# Nanobody edits against the HigA antidote protein from Sulfurovum

The target was a HigA family addiction module antidote protein from Sulfurovum, the antitoxin half of a toxin-antitoxin pair. The binder was a nanobody of 113 residues. Every structure and every binding effect described here was computed; nothing was measured in a laboratory.

Target sequence: MNKIEPIHAGEILLEEFMQPFKISQNALAKSLNVSPRRINEIVNRKRAITADTALRLSNFFGNSAEFWMNLQNKYELEMARDKLSKGIDKEVKLYPALLDGIYTQQLNY

Starting design: QVQLQESGGGLVQAGGSLRLSCAASGNTFGFRLVGWYRQAPGKEREFVAAISYGGDTNYADSVKGRFTISRDNAKNTVYLQMNSLKPEDTAVYYCASASGRYWGQGTQVTVSS

The two are predicted to dock like this:
């Protein structure tokens, strides 16, 4: 089964916001009062959208800061879940106290 | 949700002028980056102009020098002043907010030769 690659928030920023309104990376950086490098790295999938950046994007575009943070969170979780099948479940064990009936809810038949 | 209403369209002779308005209501925080688009019959919708809350503007090359986008933030309204109109400017004009891609209903502009 082919995996669908997770969508980085920078792709959404470029394709759904900057391109339709003809906003260059440099113009956006100036409007947000951030470095052009920050914008370049975000749209090229090399930098996460932080809360600071999300608030600046929200102020400029008028959508919620939560919109940007949710895109970033979804991307990070999907990337991490791809790695879970590679060994995280083997590295993190069930807490031993959950084997004690005092702390566990039993669903036995 | 922000709601948008365009107005100011009509019939005008080539070389004439019109001013379009885009008024926002409802959740007007979403009325920060606003663009005008147009669509002629049988053609794809195309970008015309955009303005940020702070007043920075972008224009399509086909309208530079003839159209001016502006805004009145106290009235939650964006304007498109269209001068030196040509028959090829005939289209339905839409305003759109960047925050959720909310579109108005459109206003018809018809430029006669």
């Amino acid at each position: 089964m082919n995996k669908i690659e997770p969508i980085h928030a920078g792709e959404i920023l470029l394709e759904e916001f900057m391109q339709p309104f003809k906003i260059s990376q440099n113009a956006l950086a100036k409007s947000l009062n951030v470095s052009p490098r920050r914008i370049n790295e975000i749209v090229n999938r090399k930098r996460a959208i932080t809360a600071d950046t999300a608030l600046r994007l929200s102020n400029f575009f008028g959508n919620s800061a939560e919109f940007w943070m949710n895109l970033q969170n979804k991307y990070e979780l999907e990337m991490a879940r791809d790695k879970l099948s590679k060994g995280i479940d083997k590295e993190v064990k069930l807490y031993p106290a959950l084997l004690d009936g005092i702390y566990t809810q039993q669903l036995n038949y | 949700q922000v709601q948008l209403q365009e107005s100011g369209g009509g019939l005008v002779q080539a070389g004439g002028s019109l001013r379009l308005s885009c008024a926002a209501s409802g959740n007007t925080f979403g009325f920060r980056l606003v663009g005008w688009y147009r669509q002629a019959p049988g053609k794809e919708r195309e970008f015309v102009a955009a303005i940020s809350y702070g007043g920075d503007t972008n224009y399509a090359d086909s309208v530079k020098g003839r159209f001016t986008i502006s805004r009145d933030n106290a009235k939650n309204t964006v304007y498109l002043q269209m001068n030196s109109l040509k028959p090829e400017d005939t289209a339905v004009y839409y305003c759109a907010s960047a925050s959720g891609r909310y579109w108005g209903q459109g206003t018809q502009v018809t430029v006669s030769s």

Residues are numbered sequentially along each chain as shown, so the nanobody numbers follow no antibody scheme.

In the model, the starting design sat on a greasy patch of the target made largely of phenylalanines, with polar loop residues at its rim. From CDR1, the binder's Leu33 packed against the target's Phe21, Ile23, Phe60 and Phe61. Beside it, the binder's Phe29 lay on the target's Gly62, and its Arg32 hydrogen-bonded to Asn59 and packed on Asn59 and Gly62. From CDR2, the binder's Ser52 rested on the target's Phe60, while its Asn58 hydrogen-bonded to the backbone of Phe21 and Lys22. From CDR3, the binder's Ala98 met Phe21, and its Ser99 met Gly62 and Asn63. Two framework residues of the binder also took part: Tyr37 hydrogen-bonded to the backbone of the target's Pro20, and Phe47 packed on Phe21 and Lys22. This design was the first baseline.

Round 1. The edits were Gly35 to Tyr in CDR1 and Arg101 to Met in CDR3. In the baseline, Gly35 only grazed the target's Phe21, and Arg101 had a similarly light touch on Phe17. Predicted affinity fell sharply, and the baseline was kept. The model could not place the variant reliably, so no new contacts could be read. One possible reason is that position 35 had no room for a large aromatic ring, though the paired edit may have contributed.

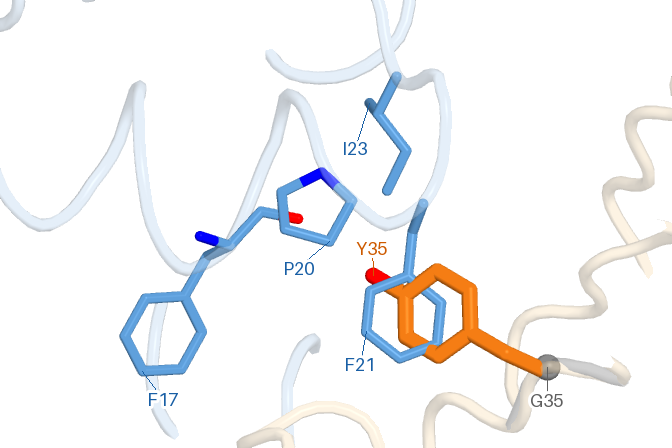
Gly35 to Tyr, laid onto the earlier design's pose, with the old side chain in gray, the new one in orange and the target's Phe17, Pro20, Phe21 and Ile23 in blue. In every panel, a dashed line is a polar contact in that particular model; the text counts only contacts that most of the models share.

Round 2. The edits were Asn58 to Trp in CDR2 and Gly100 to Leu in CDR3. Asn58 had hydrogen-bonded to the backbone of the target's Phe21 and Lys22; Gly100 had no steady contact. The pair brought a plain predicted gain and became the new baseline. Trp58 now packed on the target's Ile23 and Phe60, Leu100 still made no steady contact, and the binder's Arg32 no longer packed on Asn59. A large aromatic side chain probably suited this greasy surface better than a polar one, but the two edits were not separated.

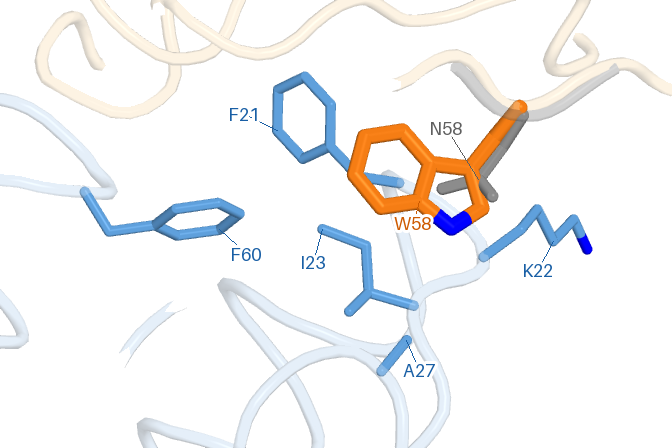
Asn58 to Trp beside the target's Phe21, Lys22, Ile23, Ala27 and Phe60.

Round 3. The edit was Ser52 to Arg in CDR2. In the baseline, this small serine packed on the target's Phe60. The modelled interface deteriorated badly, and the baseline stayed. No dependable pose came back for Arg52. The likely trouble was a long, charged side chain where a small one had fitted against an aromatic ring.

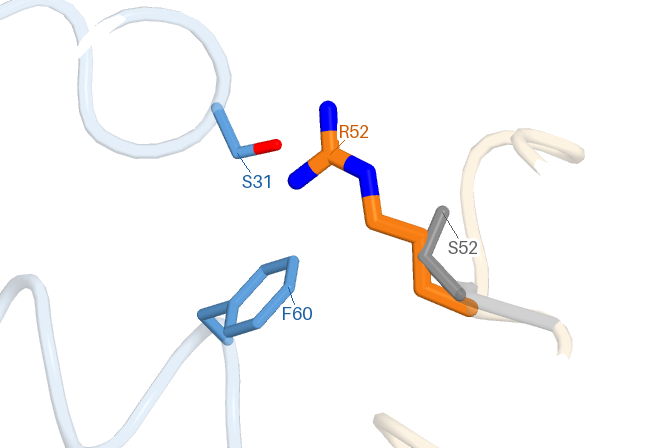
Ser52 to Arg, laid onto the earlier design's pose, near the target's Ser31 and Phe60.

Round 4. The edit was Leu33 to Ile in CDR1. Leu33 packed on the target's Phe21, Ile23, Phe60 and Phe61, and its backbone hydrogen-bonded to the backbone of Phe60. The edit was predicted to weaken binding severely and was not carried forward. The new arrangement could not be modelled with confidence. Isoleucine is as greasy as leucine and about as large, so the contacts alone do not explain so large a loss; the different shape of the side chain may matter.

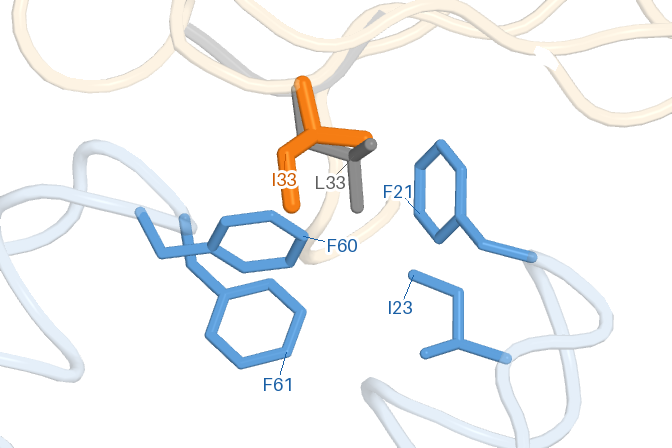
Leu33 to Ile, laid onto the earlier design's pose, with the target's Phe21, Ile23, Phe60 and Phe61.

Round 5. The edit was Ala50 to Gly in CDR2. Ala50 had brushed lightly against the target's Phe21. Predicted affinity held level, and the baseline was left unchanged. Gly50 made no steady contact, while the binder's Arg32 again packed on the target's Asn59. Since the lost methyl group had contributed only a faint touch, its removal probably cost little.

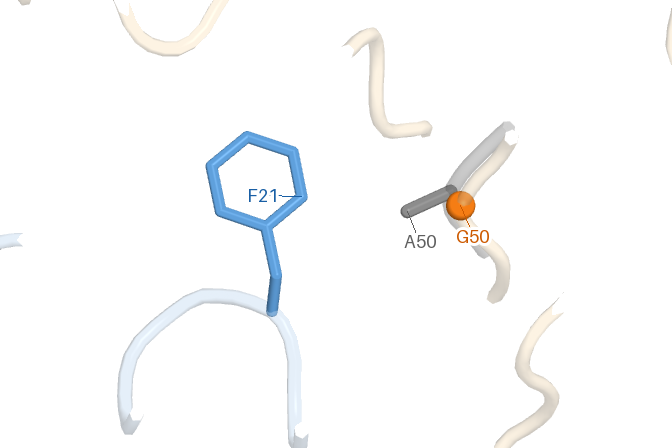
Ala50 to Gly beside the target's Phe21.

Round 6. The edit was Gly35 to Leu in CDR1, at the glycine that just grazed the target's Phe21. The result was a large predicted loss, and the baseline remained in place. Leu35 had no pose that could be trusted. Leucine is greasy, as is the nearby phenylalanine, so poor chemical match seems a weaker explanation than lack of space for a side chain.

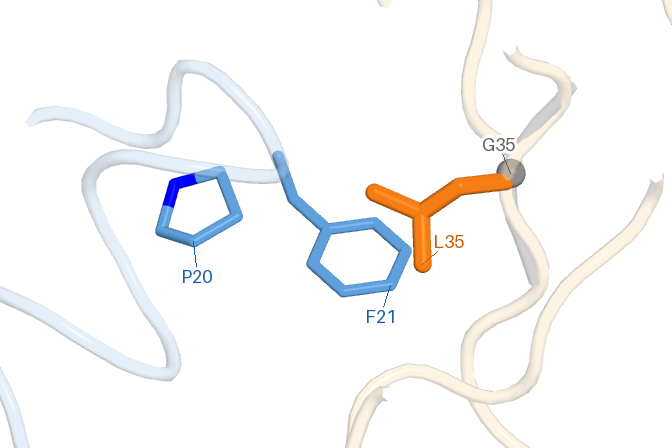
Gly35 to Leu, laid onto the earlier design's pose, near the target's Pro20 and Phe21.

Round 7. The edits were Ala50 to Leu in CDR2 and Ala98 to Ile in CDR3. Ala50 touched the target's Phe21 lightly, whereas Ala98 packed on Phe21 and Phe61. The modelled interaction became far weaker, and neither edit was kept. Contacts for the new residues could not be assigned with any certainty. Both edits added bulk to small residues facing the target, which may have crowded the interface, but the result does not say which one did the harm.

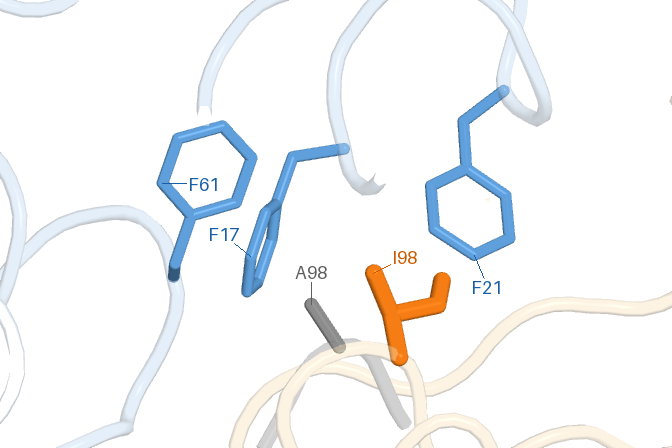
Ala98 to Ile near the target's Phe17, Phe21 and Phe61.

Round 8. The edits were Leu33 to Val in CDR1 and Ala98 to Asp in CDR3. Leu33 held its packing on the target's Phe21, Ile23, Phe60 and Phe61, along with the backbone-to-backbone hydrogen bond to Phe60; Ala98 packed on Phe21 and Phe61. Predicted binding dropped steeply, so the baseline stood. The model settled on no credible pose. A negative charge among phenylalanines is an unfavorable match, and valine is smaller than leucine; either edit, or both, could lie behind the loss.

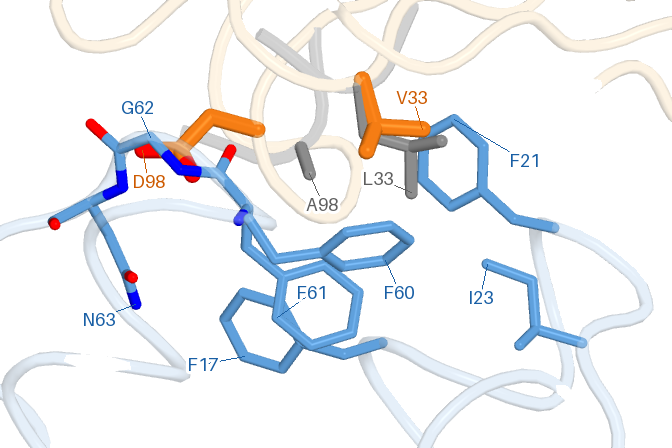
Leu33 to Val and Ala98 to Asp, laid onto the earlier design's pose, with the target's Phe17, Phe21, Ile23, Phe60, Phe61, Gly62 and Asn63.

Round 9. The edits were Gly30 to Glu in CDR1 and Ala98 to Tyr in CDR3. Gly30 lightly touched the target's Phe61 and Gly62, and Ala98 packed on Phe21 and Phe61. The pair was predicted to weaken binding drastically, and the baseline did not change. Neither new side chain could be located with confidence. Both were much larger than the residues they replaced, and crowding is a plausible cause, though the edits' shares cannot be divided.

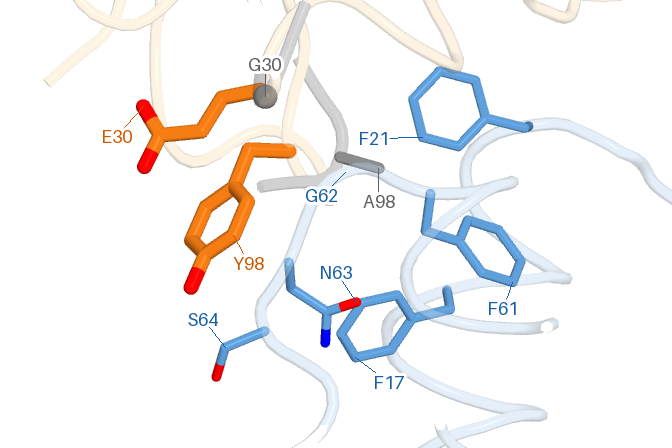
Ala98 to Tyr and Gly30 to Glu near the target's Phe17, Phe21, Phe61, Gly62, Asn63 and Ser64.

Round 10. The edits were Trp58 to Asn in CDR2, which restored the starting residue, and Ser99 to Ala in CDR3. Trp58 packed on the target's Ile23 and Phe60, and Ser99 on Gly62. There was a plain predicted loss, and the baseline kept Trp58 and Ser99. Asn58 regained its hydrogen bonds to the backbone of Phe21 and Lys22 and packed on Lys22; Ala99 packed on Phe17, and the binder's Arg32 on Asn59. Those contacts apparently did not make up for the lost tryptophan packing, although Ser99 to Ala could have played a part.

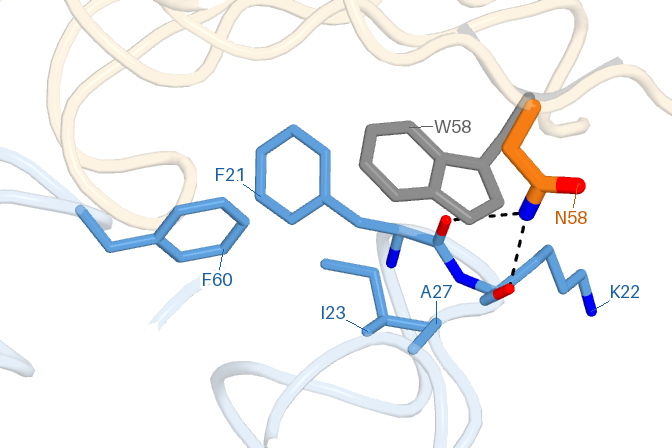
Trp58 to Asn beside the target's Phe21, Lys22, Ile23, Ala27 and Phe60.

Round 11. The edits were Arg32 to Met in CDR1 and Ser99 to Gln in CDR3. Arg32 packed on the target's Phe61 and Gly62, and Ser99 also lay against Gly62. The modelled interface worsened greatly; both edits were dropped. No reliable contacts emerged. The first edit removed a positive charge and the second lengthened a small side chain, and the outcome cannot be pinned on either.

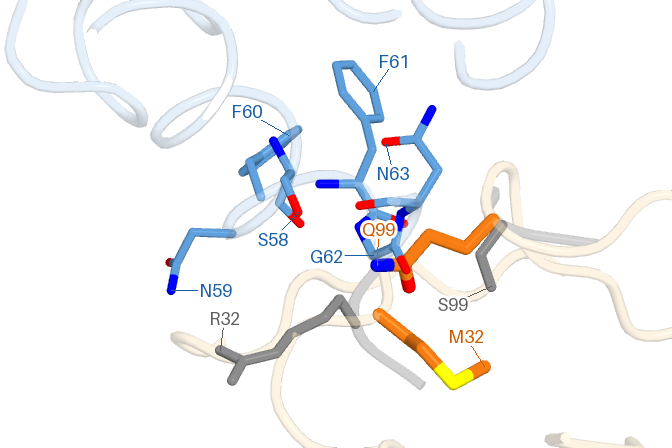
Arg32 to Met and Ser99 to Gln, laid onto the earlier design's pose, with the target's Ser58, Asn59, Phe60, Phe61, Gly62 and Asn63.

Round 12. The edit was Leu33 to Glu in CDR1, at the residue packed among the target's Phe21, Ile23, Phe60 and Phe61 and bonded backbone to backbone with Phe60. Predicted affinity collapsed, and the baseline was retained. The model offered no firm position for Glu33. A charged side chain was probably a poor replacement for a greasy one in such surroundings.

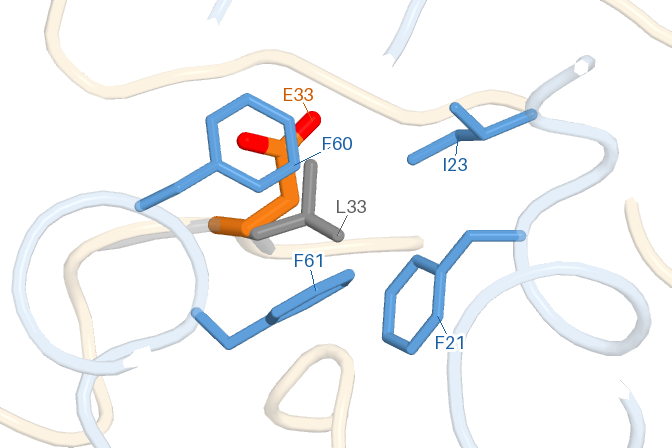
Leu33 to Glu, laid onto the earlier design's pose, with the target's Phe21, Ile23, Phe60 and Phe61.

Round 13. The edit was Gly35 to Asp in CDR1, where glycine made its slight contact with the target's Phe21. A large predicted loss followed, and Gly35 stayed in the baseline. The variant's pose was too uncertain to interpret. Aspartate is smaller than tyrosine or leucine, yet it fared no better, which fits the idea that this position tolerated no side chain of any real size.

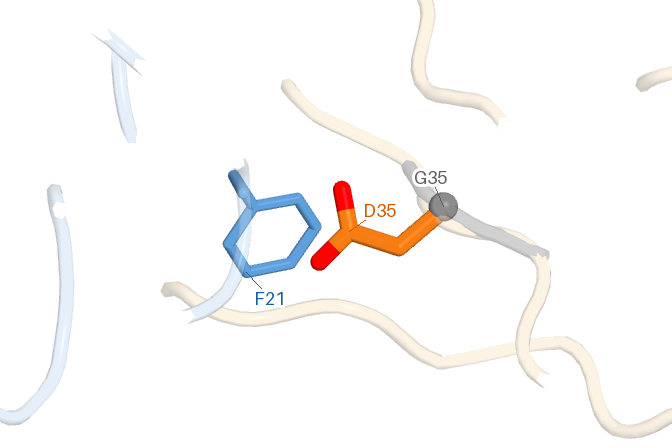
Gly35 to Asp, laid onto the earlier design's pose, beside the target's Phe21.

Round 14. The edit was Val34 to Ile in CDR1. Val34 had just reached the target's Phe21. The modelled interaction grew plainly stronger, and Ile34 joined Trp58 and Leu100 in the new baseline. Ile34 itself made no steady contact with the target, but the binder's Ala98 now packed on Phe17. The direct contacts do not explain the gain; a small shift of the binder is possible.

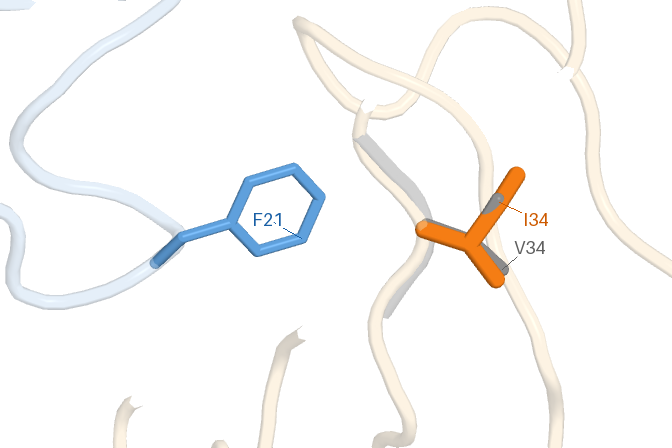
Val34 to Ile beside the target's Phe21.

Round 15. The edit was Ser97 to Trp in CDR3. Ser97 had a marginal contact with the target's Phe21. The edit was predicted to weaken binding heavily, and the baseline was unaltered. Trp97 could not be placed convincingly. Its size is the likeliest problem, since a greasy aromatic would not otherwise seem out of place near phenylalanine.

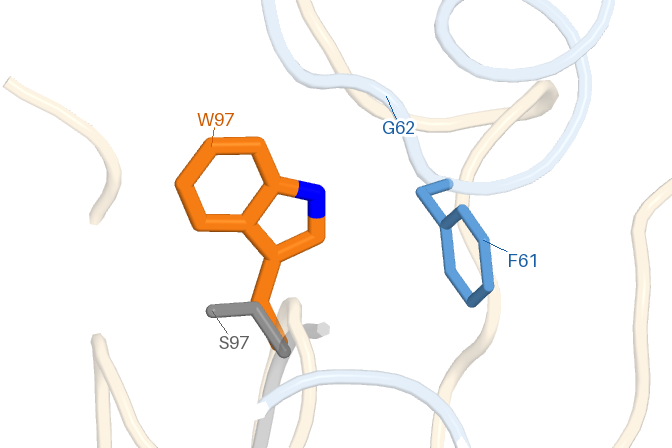
Ser97 to Trp, laid onto the earlier design's pose, near the target's Phe61 and Gly62.

Round 16. The edits were Arg32 to Leu in CDR1 and Ser99 to Val in CDR3. In this baseline, Arg32 packed on the target's Gly62 and Ser99 on Phe17. Predicted affinity again fell a long way, and the baseline held. The new contacts remained unresolved. Both edits exchanged polar side chains for greasy ones, which may not have suited this rim of the site, but their effects were not separated.

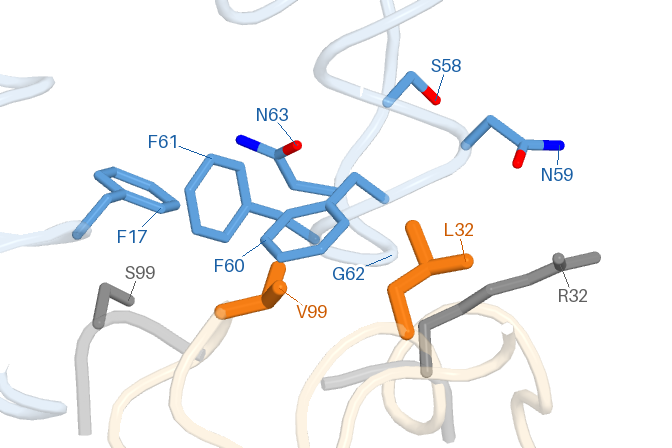
Arg32 to Leu and Ser99 to Val, laid onto the earlier design's pose, with the target's Phe17, Ser58, Asn59, Phe60, Phe61, Gly62 and Asn63.

Round 17. The edits were Phe29 to Asp in CDR1 and Asp56 to Thr in CDR2. Phe29 packed on the target's Gly62, and Asp56 hydrogen-bonded to Ser31. The modelled interface suffered a severe decline, and both original residues were kept. No pose was sound enough to show what replaced those contacts. Losing the aromatic packing, the charged hydrogen-bonding partner, or both could account for it.

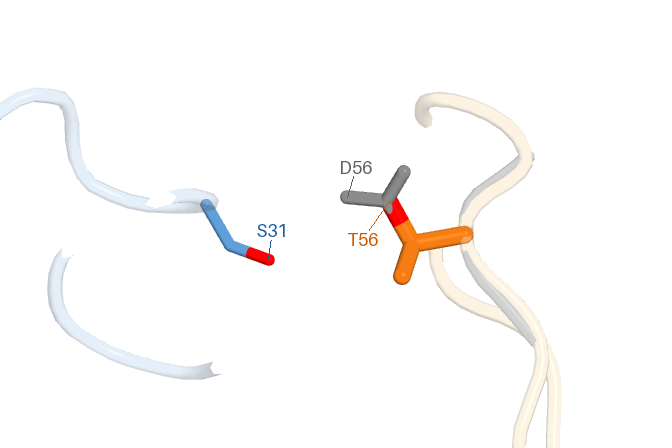
Asp56 to Thr, laid onto the earlier design's pose, beside the target's Ser31.

Round 18. The edit was Ser99 to Gly in CDR3. Ser99 packed on the target's Phe17. Predicted binding was essentially unchanged, and the baseline kept its serine. Gly99 made only faint contact with the target's Glu16 and Phe17, while the binder's Leu33 regained its backbone-to-backbone hydrogen bond with Phe60. The serine side chain itself seemingly added little.

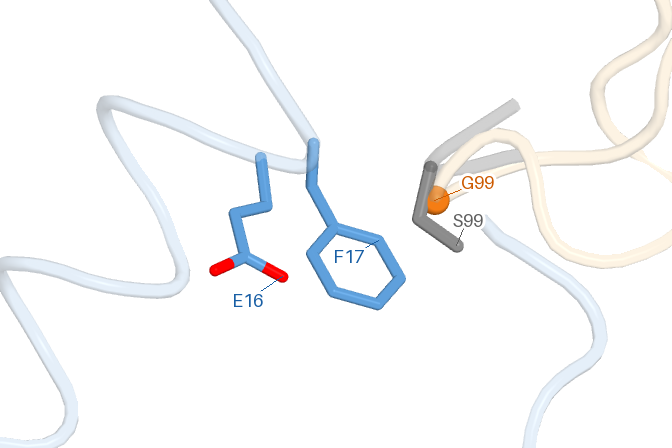
Ser99 to Gly near the target's Glu16 and Phe17.

Round 19. The edit was Ser99 to Arg in CDR3, replacing the small residue that packed on the target's Phe17. This produced a large predicted loss, and the baseline was not changed. Arg99 found no steady contact with the target, even with the acidic Glu16 nearby. Its bulk probably disturbed a spot that had accepted glycine.

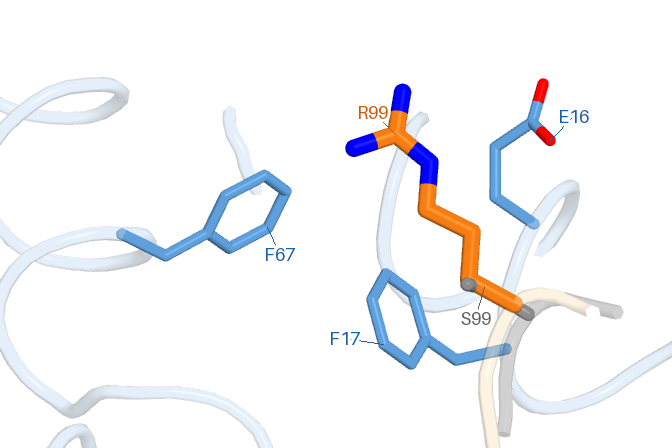
Ser99 to Arg near the target's Glu16, Phe17 and Phe67.

The best design overall was the one from Round 14, which carried Asn58 to Trp, Gly100 to Leu and Val34 to Ile. It was predicted to bind far more strongly than the starting design, with moderate confidence in the modelled interface.

Final design: QVQLQESGGGLVQAGGSLRLSCAASGNTFGFRLIGWYRQAPGKEREFVAAISYGGDTWYADSVKGRFTISRDNAKNTVYLQMNSLKPEDTAVYYCASASLRYWGQGTQVTVSS

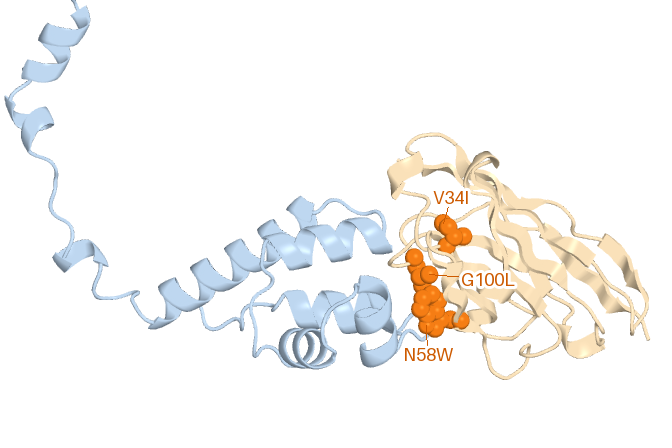
The whole final complex, with the target in pale blue, the binder in pale orange and the side chains that differ from the start shown as orange spheres.

What this target wants from a binder

The predictions favored a greasy core surrounded by small, closely fitted residues. At the center, the binder's Leu33 covered the target's Phe21, Ile23, Phe60 and Phe61. Isoleucine and glutamate each failed there alone in the model, so leucine is the residue to keep. Trp58 packed on Ile23, Ala27 and Phe60, and the predictions leaned toward a large aromatic here over asparagine, although both comparisons included a second edit. Leu100 packed on Pro20 and Phe21 in the final model, but its own contribution was never isolated. Phe47 and Tyr37 added framework contacts with the same area and were not varied.

Small residues mattered as much. Gly35 was best left as glycine, since leucine and aspartate each brought large predicted losses. Ser52 and Ser97 were best kept small: arginine at the first and tryptophan at the second were heavily disfavored. Position 99 accepted serine or glycine but not arginine. Position 50 accepted alanine or glycine. Larger residues at Ala98 always appeared in losing pairs, so caution is advisable there, not certainty.

At the edges, Arg32 and Phe29 both packed on Gly62, and Asp56 hydrogen-bonded to Ser31. Replacing them coincided with large predicted losses, but always alongside another edit, so keeping them is the safer choice and not a proven need. Val34 to Ile helped without a clear contact to explain it. Overall, the predictions favor greasy side chains over the phenylalanine patch, and they warn against charge at position 33 and added bulk where the binder is tightly fitted.